Client: The target is Retrovirus-related Pol polyprotein from transposon TNT 1-94, from Trichinella.

Target sequence: MDFKLQVDKLESASNWSRWKRQIQLVLRHHAVLEVATGKKVAPMAPPAGSNAENLKKHEEALKAFEKEDTLAQLILVSSMNDANVELTATSKSSAEIWQKLTAMSY

Starting antibody Fv: VH: QVQLVQSGAEVKKPGASVKVSCKAFGYTFTDHNLHWVRQAPGQGLEWVGWIDPEDGDTRYAQKFQGRVTMTRDTSISTAYMELSRLRSDDTAVYYCARGVGRWLPILLSWGQGTMVTVSS VL: DIQMTQSPSSVSASVGDRVTIACQASQYIYIALNWYQQRPGKAPQLLIYAASILASGVPSRFSGSGSGTDFTLTINSLQPEDFATYYCQQVLGGPLTFGGGTKLEIK

Here is the predicted structure of the unmutated complex.
């Protein structure tokens, strides 16, 4: 099953609104829209002294979040021109990429 | 102009440790994760782990957990990989590679490699 | 761990040929796949990221396709400098495992 982005790359403010609408559909299709927009955040570390079961649950939740965030980042980066990739290169998460693109487009 | 320069070849006996260095040039060292990948002679590539030079956070492949330690010295833009309790099957070229963007494992820039030979 | 299986392990072809290299993941990895070229005696170099996006400076005769578990690297007009070993790598998570490699020999 071959999934391809059918979205023109983000160039500038001139195609921001169309790009945003289309990329949100792709992110939603992959169930990573809330991660990309920052509405879903990394799970909080458990309290000090937490038992082994709770530490393992946290590790699993964090790994799941990191996979979602990696996918969101790849979707965003693959839909941007080289200039926008460079401007967001220091971002630590898809939500940071999203925030930078949003700020630059308004 | 991004360049990663690694330390020279090492010959070690089984049970010893080795520490390989990777000095970064041409970019802000703390802005990008640094990965270590090894390649046994005539074999394929094997991911060892990564380090975030900003805070020293690391991730290791499970097979190296407990034997590998990745560190860095931000004052000289240098990362290190130390592998302990060496075995003959640890004989490989060890590469460092810079990721593109933080946390995104796209290995754009690679060091020249460091040959580590483990023999009795 | 996510296992990556490449095929074929080696291929011999002539200049101008179209060559296709396959990579299969043991788990669904979406588009989280990179391709690398390694010339003899050299470090690997990035060719393609996110399954299909050419890295800067990579010739357009290279292309990548696929998503999920099945991925393909294609060289449409093989050149002498394409003699190398090619590796896929899954980058979704866990140990970021590589495929076993495909050695391309030019006749």
């Amino acid at each position: 099953m071959d999934f391809k982005l059918q979205v023109d790359k983000l160039e500038s403010a001139s195609n921001w609104s169309r790009w945003k609408r289309q990329i949100q559909l792709v992110l939603r299709h992959h169930a990573v829209l809330e991660v990309a927009t920052g509405k879903k955040v990394a799970p909080m570390a458990p309290p000090a002294g937490s038992n082994a079961e709770n530490l393992k649950k946290h590790e699993e939740a964090l790994k799941a979040f990191e996979k979602e965030d990696t996918l969101a980042q790849l979707i965003l980066v693959s839909s941007m021109n080289d200039a926008n990739v460079e401007l967001t290169a220091t971002s630590k998460s898809s939500a940071e990429i999203w925030q930078k693109l949003t700020a630059m487009s308004y | 102009q991004v360049q990663l320069v690694q330390s020279g070849a090492e010959v070690k006996k089984p049970g010893a440790s080795v520490k390989v260095s990777c000095k970064a040039f041409g970019y802000t060292f703390t802005d990008h994760n640094l990965h270590w990948v090894r390649q046994a002679p005539g074999q394929g590539l094997e991911w060892v782990g990564w380090i975030d030079p900003e805070d020293g956070d690391t991730r290791y492949a499970q097979k190296f957990q407990g034997r590998v330690t990745m560190t860095r010295d931000t004052s000289i833009s240098t990362a290190y990989m130390e592998l302990s309790r060496l075995r003959s099957d640890d004989t490989a070229v060890y590469y460092c590679a810079r990721g593109v963007g933080r946390w995104l494992p796209i290995l754009l820039s690679w060091g020249q490699g460091t040959m580590v030979t483990v023999s009795s | 761990d996510i296992q990556m299986t490449q095929s074929p392990s080696s291929v011999s072809a002539s200049v101008g040929d179209r060559v296709t290299i396959a990579c299969q993941a043991s788990q669904y990895i979406y588009i989280a796949l990179n391709w690398y070229q390694q010339r003899p005696g050299k470090a690997p170099q990035l060719l393609i990221y996110a399954a299909s996006i050419l890295a800067s400076g990579v010739p357009s005769r290279f292309s990548g396709s696929g998503s999920g578990t099945d991925f393909t690297l294609t060289i449409n007009s093989l050149q002498p400098e394409d003699f190398a070993t090619y590796y896929c790598q899954q980058v979704l998570g866990g140990p970021l495992t590589f495929g076993g490699g495909t050695k391309l020999e030019i006749k």

Consultant: Every structure and binding outcome here is predicted from a modelled interface, not measured.

Client: Numbering sequentially along each chain, the first round is VH H32F in CDR-H1, where histidine only grazes target A89. What happens?

Consultant: The edit is predicted to boost binding greatly, and this design becomes the parent. Phenylalanine rests against target A89 and T90. In CDR-H3, VH R102 gains contact with target T90 and S91, and VH L104 with target V77. The larger, nonpolar ring probably fills a gap and helps seat that loop.

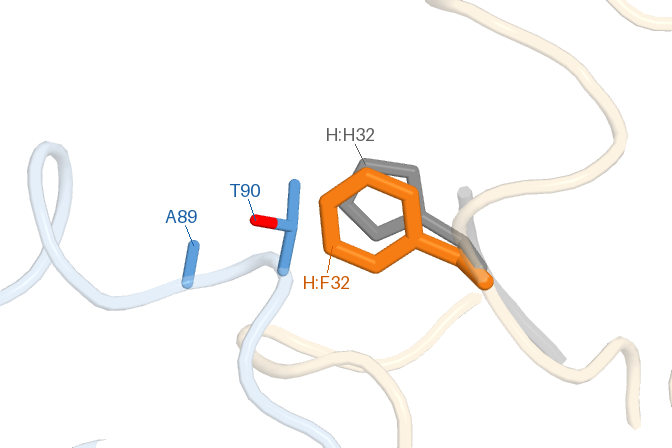
VH H32F beside target A89 and T90, with the old side chain gray, the new one orange and target residues blue. The close-ups each come from a single predicted structure, whose polar contacts are dashed; the discussion ignores those that don't recur across predictions.

Client: VL Y30 in CDR-L1 lies against target H30 and L71. What about Y30D?

Consultant: The modelled interface improves, so the edit is kept. Aspartate retains both contacts and adds a hydrogen bond to target H30, suggesting that a carboxylate suits this histidine better than an aromatic ring does.

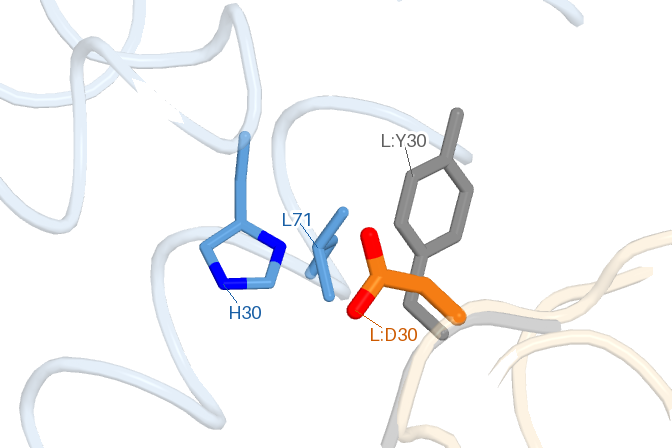
VL Y30D with target H30 and L71.

Client: And VL A32I, also in CDR-L1? The alanine just brushes target L74.

Consultant: That is expected to reduce affinity sharply, and the parent stands. Isoleucine meets target T70, L71 and L74, while VL I31 reaches target F3 and VL A50 reaches target L74. Those gains don't explain the loss, though the branched side chain may crowd the helix.

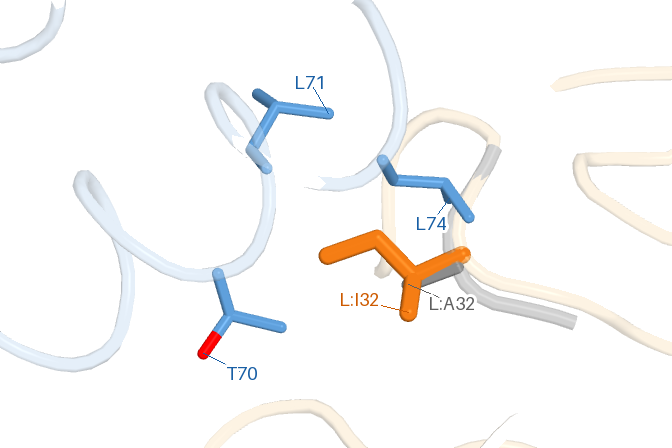
VL A32I with target T70, L71 and L74.

Client: VH W103 in CDR-H3 leans on target K92. How does W103A fare?

Consultant: Predicted binding is about the same, and the parent stays. Alanine makes only glancing contact with target S91 and K92, so the big ring apparently brings little net benefit.

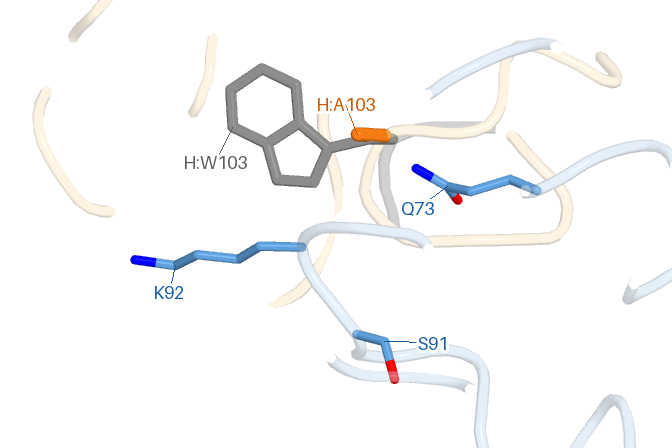
VH W103A with target Q73, S91 and K92.

Client: Back at VL A32, with its faint touch on target L74, what does A32V do?

Consultant: It is predicted to impair binding and is dropped. Valine contacts target L71 and L74, and VL A50 again meets target L74. The penalty grows from valine to isoleucine, which suggests there is room only for something small.

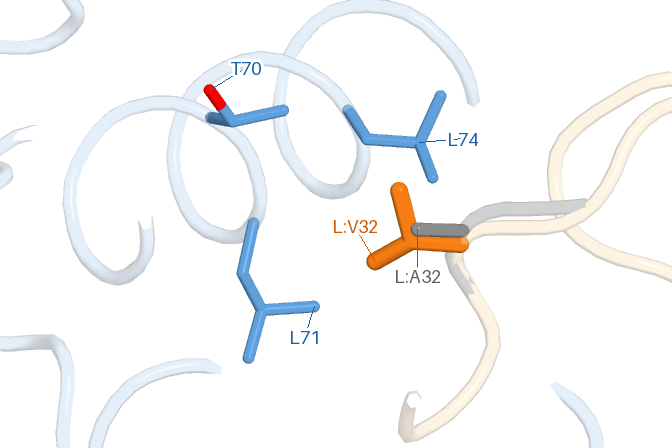
VL A32V with target T70, L71 and L74.

Client: This round pairs VH W103N with VL I53T in CDR-L2. The tryptophan touches target K92, and the isoleucine target S78. What is the result?

Consultant: Together they are expected to enhance affinity, and both enter the parent. Asparagine hydrogen-bonds to target Q73 and the backbone of target K92, while threonine stays against target S78. VL A50 also gains contact with target L74, and VL S56 a hydrogen bond to target D82. The new polar pairings plausibly help, but neither edit can be credited alone.

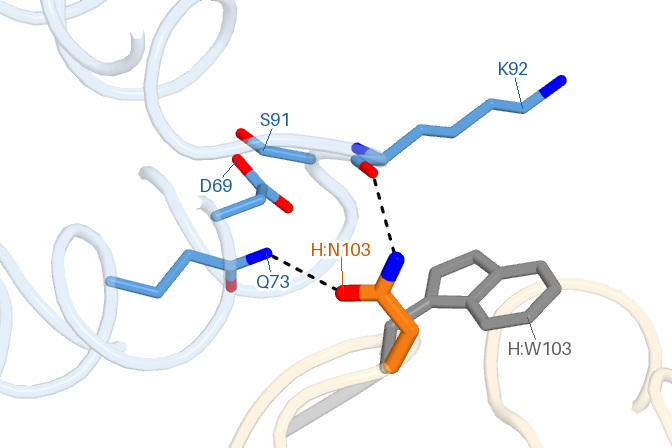
VH W103N with target D69, Q73, S91 and K92.

Client: What about VH E54L with VH L104V? The CDR-H2 glutamate forms a salt bridge with target K92, and the CDR-H3 leucine covers target Q73, L74 and V77.

Consultant: Expected affinity hardly moves, so neither is kept. VH L54 has no lasting target contact, and VH V104 holds target Q73 and V77 but loses L74, as does VL A50. VH P105 picks up target T70. Either the salt bridge matters little, or gains and losses cancel.

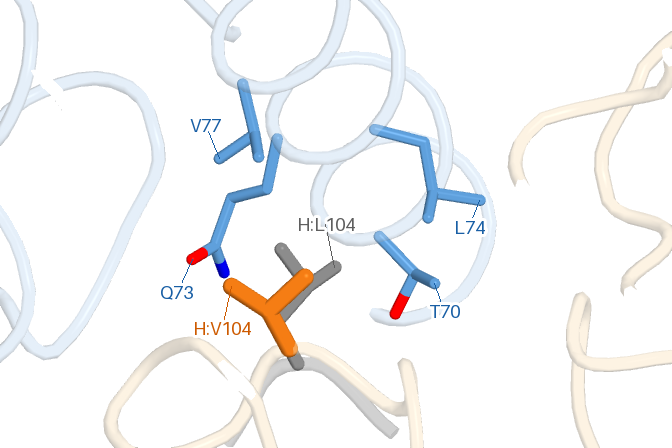
VH L104V with target T70, Q73, L74 and V77.

Client: VH R102 runs along target T90, S91 and K92, and its backbone hydrogen-bonds to that of target A89. What follows from R102L?

Consultant: The modelled interface deteriorates, so arginine stays. Leucine keeps only the contact with target K92. Even the backbone bond goes, so the longer side chain may help position the loop.

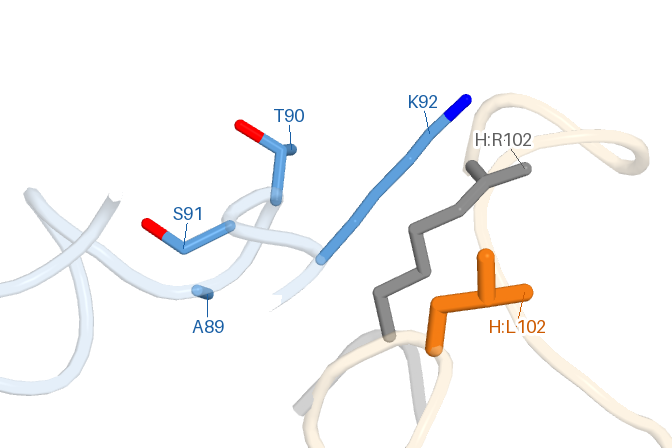
VH R102L with target A89, T90, S91 and K92.

Client: Suppose that same arginine changes through VH R102D, alongside VH R59I in CDR-H2, where the old residue forms a salt bridge with target E66?

Consultant: The pair is predicted to diminish binding and is set aside. Aspartate keeps the backbone bond to target A89 and both touches and salt-bridges target K92, but loses T90 and S91. Isoleucine finds no stable partner. The new charge pair seemingly cannot repay the lost contacts, though either edit could be responsible.

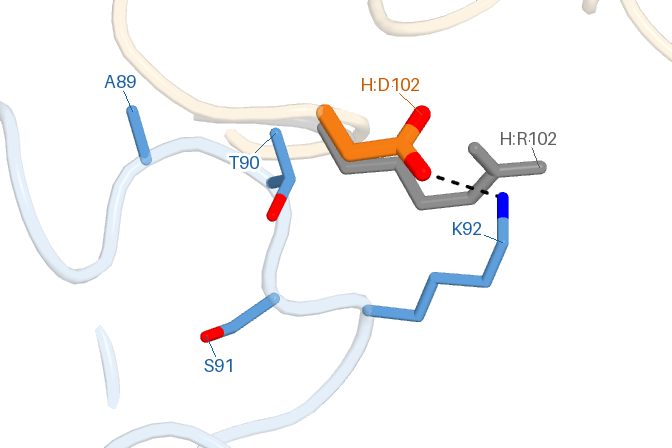
VH R102D with target A89, T90, S91 and K92.

Client: VL S56 in CDR-L2 hydrogen-bonds to target D82. How does S56R compare?

Consultant: Binding is predicted to stay much the same, and serine remains. Arginine makes a salt bridge with target D82, but the cost of shedding water and fixing a flexible side chain may offset the attraction.

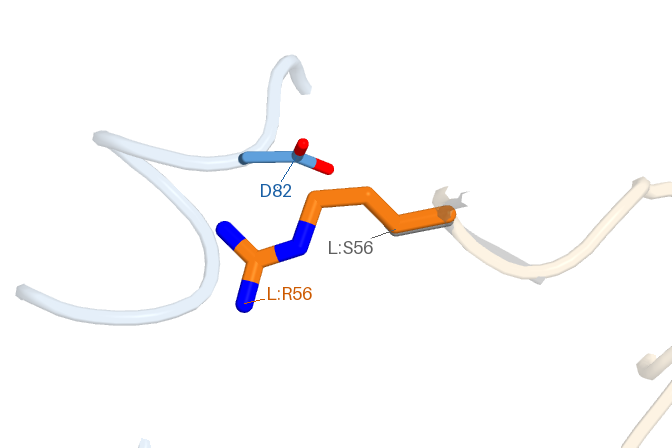
VL S56R with target D82.

Client: And VL S56Y together with VH I106V? The serine bonds to target D82, while the CDR-H3 isoleucine sits against target L74.

Consultant: The modelled interface is about as good as before, and the parent is unchanged. Tyrosine lies against target D82 without the hydrogen bond, and valine scarcely reaches target L74. Neither original contact looks essential, although the edits could mask each other.

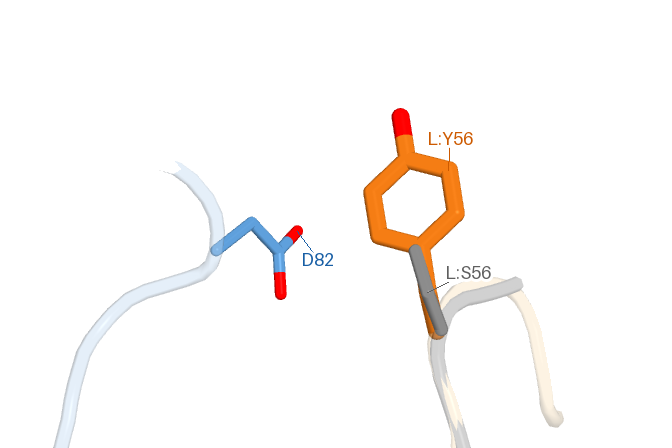
VL S56Y with target D82.

Client: What if VL S56V alone replaces that hydrogen-bonding serine?

Consultant: It is expected neither to help nor to hurt, and isn't adopted. Valine only skims target D82, which suggests the hydrogen bond is worth little.

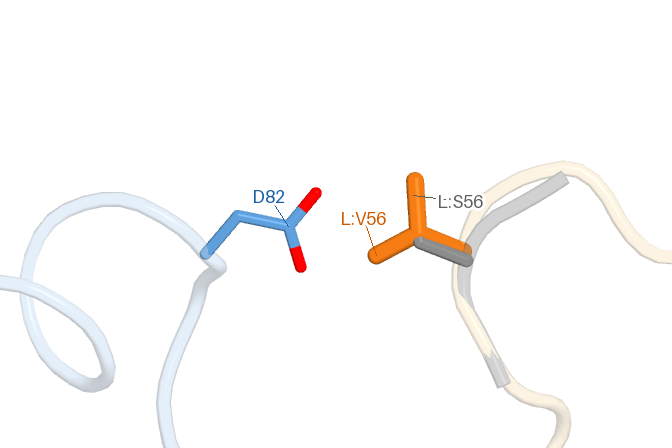
VL S56V with target D82.

Client: VH F32 rests on target A89 and T90. What does F32Y bring?

Consultant: There is little change in predicted affinity, so phenylalanine stays. Tyrosine touches the same residues, implying that the ring does the work and the hydroxyl is simply tolerated.

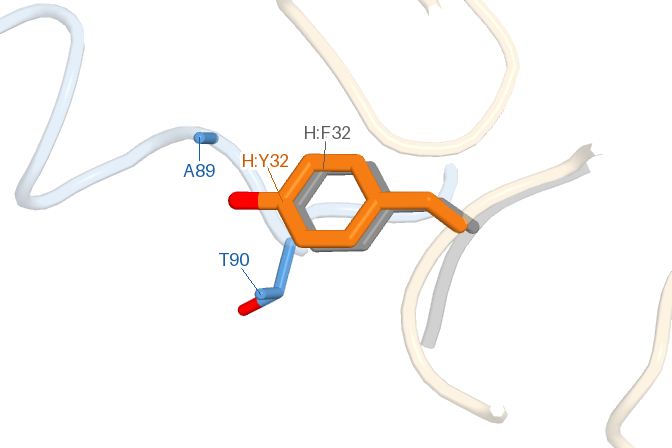
VH F32Y with target A89 and T90.

Client: VL L92 in CDR-L3 contacts target K67. How about L92N?

Consultant: Modelled binding is roughly level with the parent, which is retained. Asparagine still meets target K67, and VL Y49 gains contact with target V77. This spot doesn't seem to require a hydrophobic side chain.

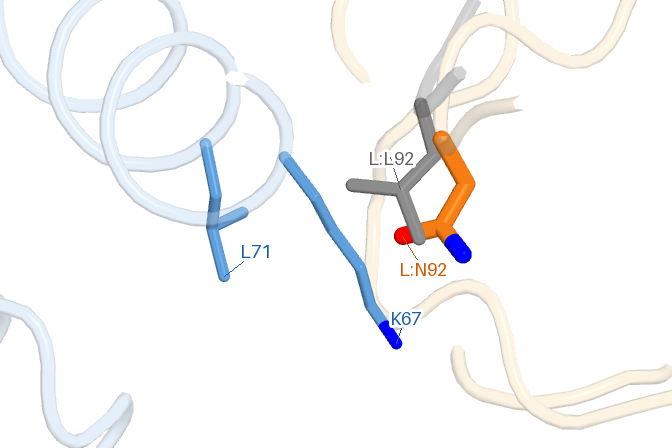
VL L92N with target K67 and L71.

Client: This round combines VH F32V and VL L92Y, replacing the ring on target A89 and T90 and the leucine on target K67. How does it go?

Consultant: The combination is expected to hurt and is discarded. Tyrosine maintains contact with target K67, but valine has no consistent contact, and VH R102 loses target T90 and S91. Losing the VH ring is the likelier cause, since those contacts arrive with H32F, but this round doesn't separate the edits.

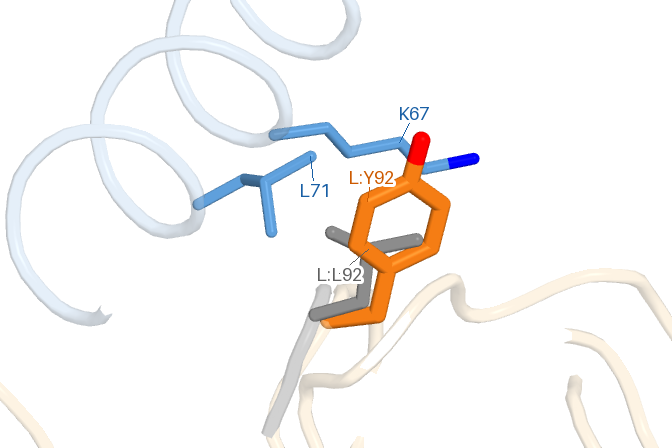
VL L92Y with target K67 and L71.

Client: VL Y49, in the framework, touches target S78. What happens with Y49F?

Consultant: Affinity is expected to be about the same, and tyrosine is kept. Phenylalanine contacts target V77 as well as S78, so the hydroxyl appears dispensable and the extra contact of little value.

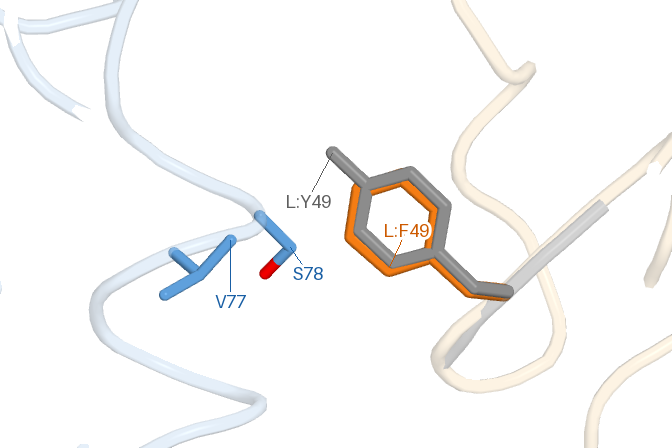
VL Y49F with target V77 and S78.

Client: Which design is best overall?

Consultant: The one carrying VH H32F and W103N with VL Y30D and I53T. It is predicted to improve binding greatly over the start, and its interface is modelled with confidence.

Final design: VH: QVQLVQSGAEVKKPGASVKVSCKAFGYTFTDFNLHWVRQAPGQGLEWVGWIDPEDGDTRYAQKFQGRVTMTRDTSISTAYMELSRLRSDDTAVYYCARGVGRNLPILLSWGQGTMVTVSS VL: DIQMTQSPSSVSASVGDRVTIACQASQYIDIALNWYQQRPGKAPQLLIYAASTLASGVPSRFSGSGSGTDFTLTINSLQPEDFATYYCQQVLGGPLTFGGGTKLEIK

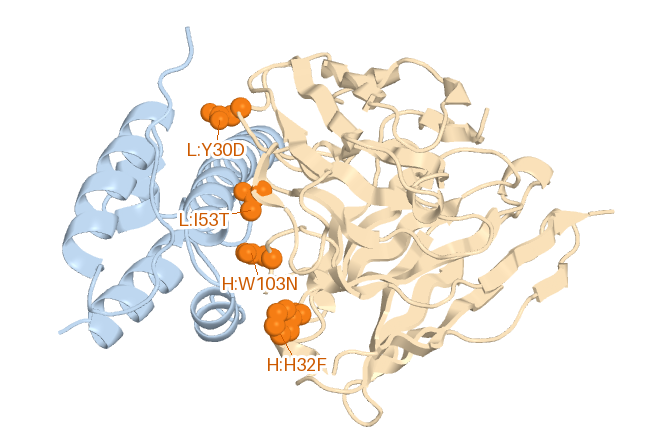
The whole final complex, with the target pale blue, the binder pale orange and side chains that differ from the start as orange spheres.

Client: So what does this target want from a binder?

Consultant: The predictions favor a close fit along target A89 to K92. That means phenylalanine or tyrosine at VH 32, with arginine at VH 102 lying along the same stretch. They also favor short hydrogen-bonding side chains: aspartate at VL 30 for target H30, and asparagine at VH 103 for target Q73 and the K92 backbone, the latter supported only in combination with threonine at VL 53.

VH L104, VH I106 and VL A50 supply nonpolar cover around target L74, though some of it appears expendable. Keeping VH R59 opposite target E66 is prudent, but its separate value is unknown. VL 49, 56 and 92 accept other side chains without a predicted gain.

The predictions argue against branched bulk in place of alanine at VL 32, against leucine at VH 102, and probably against removing the ring at VH 32. Extra contacts or a new salt bridge are not, by themselves, reasons to expect tighter binding.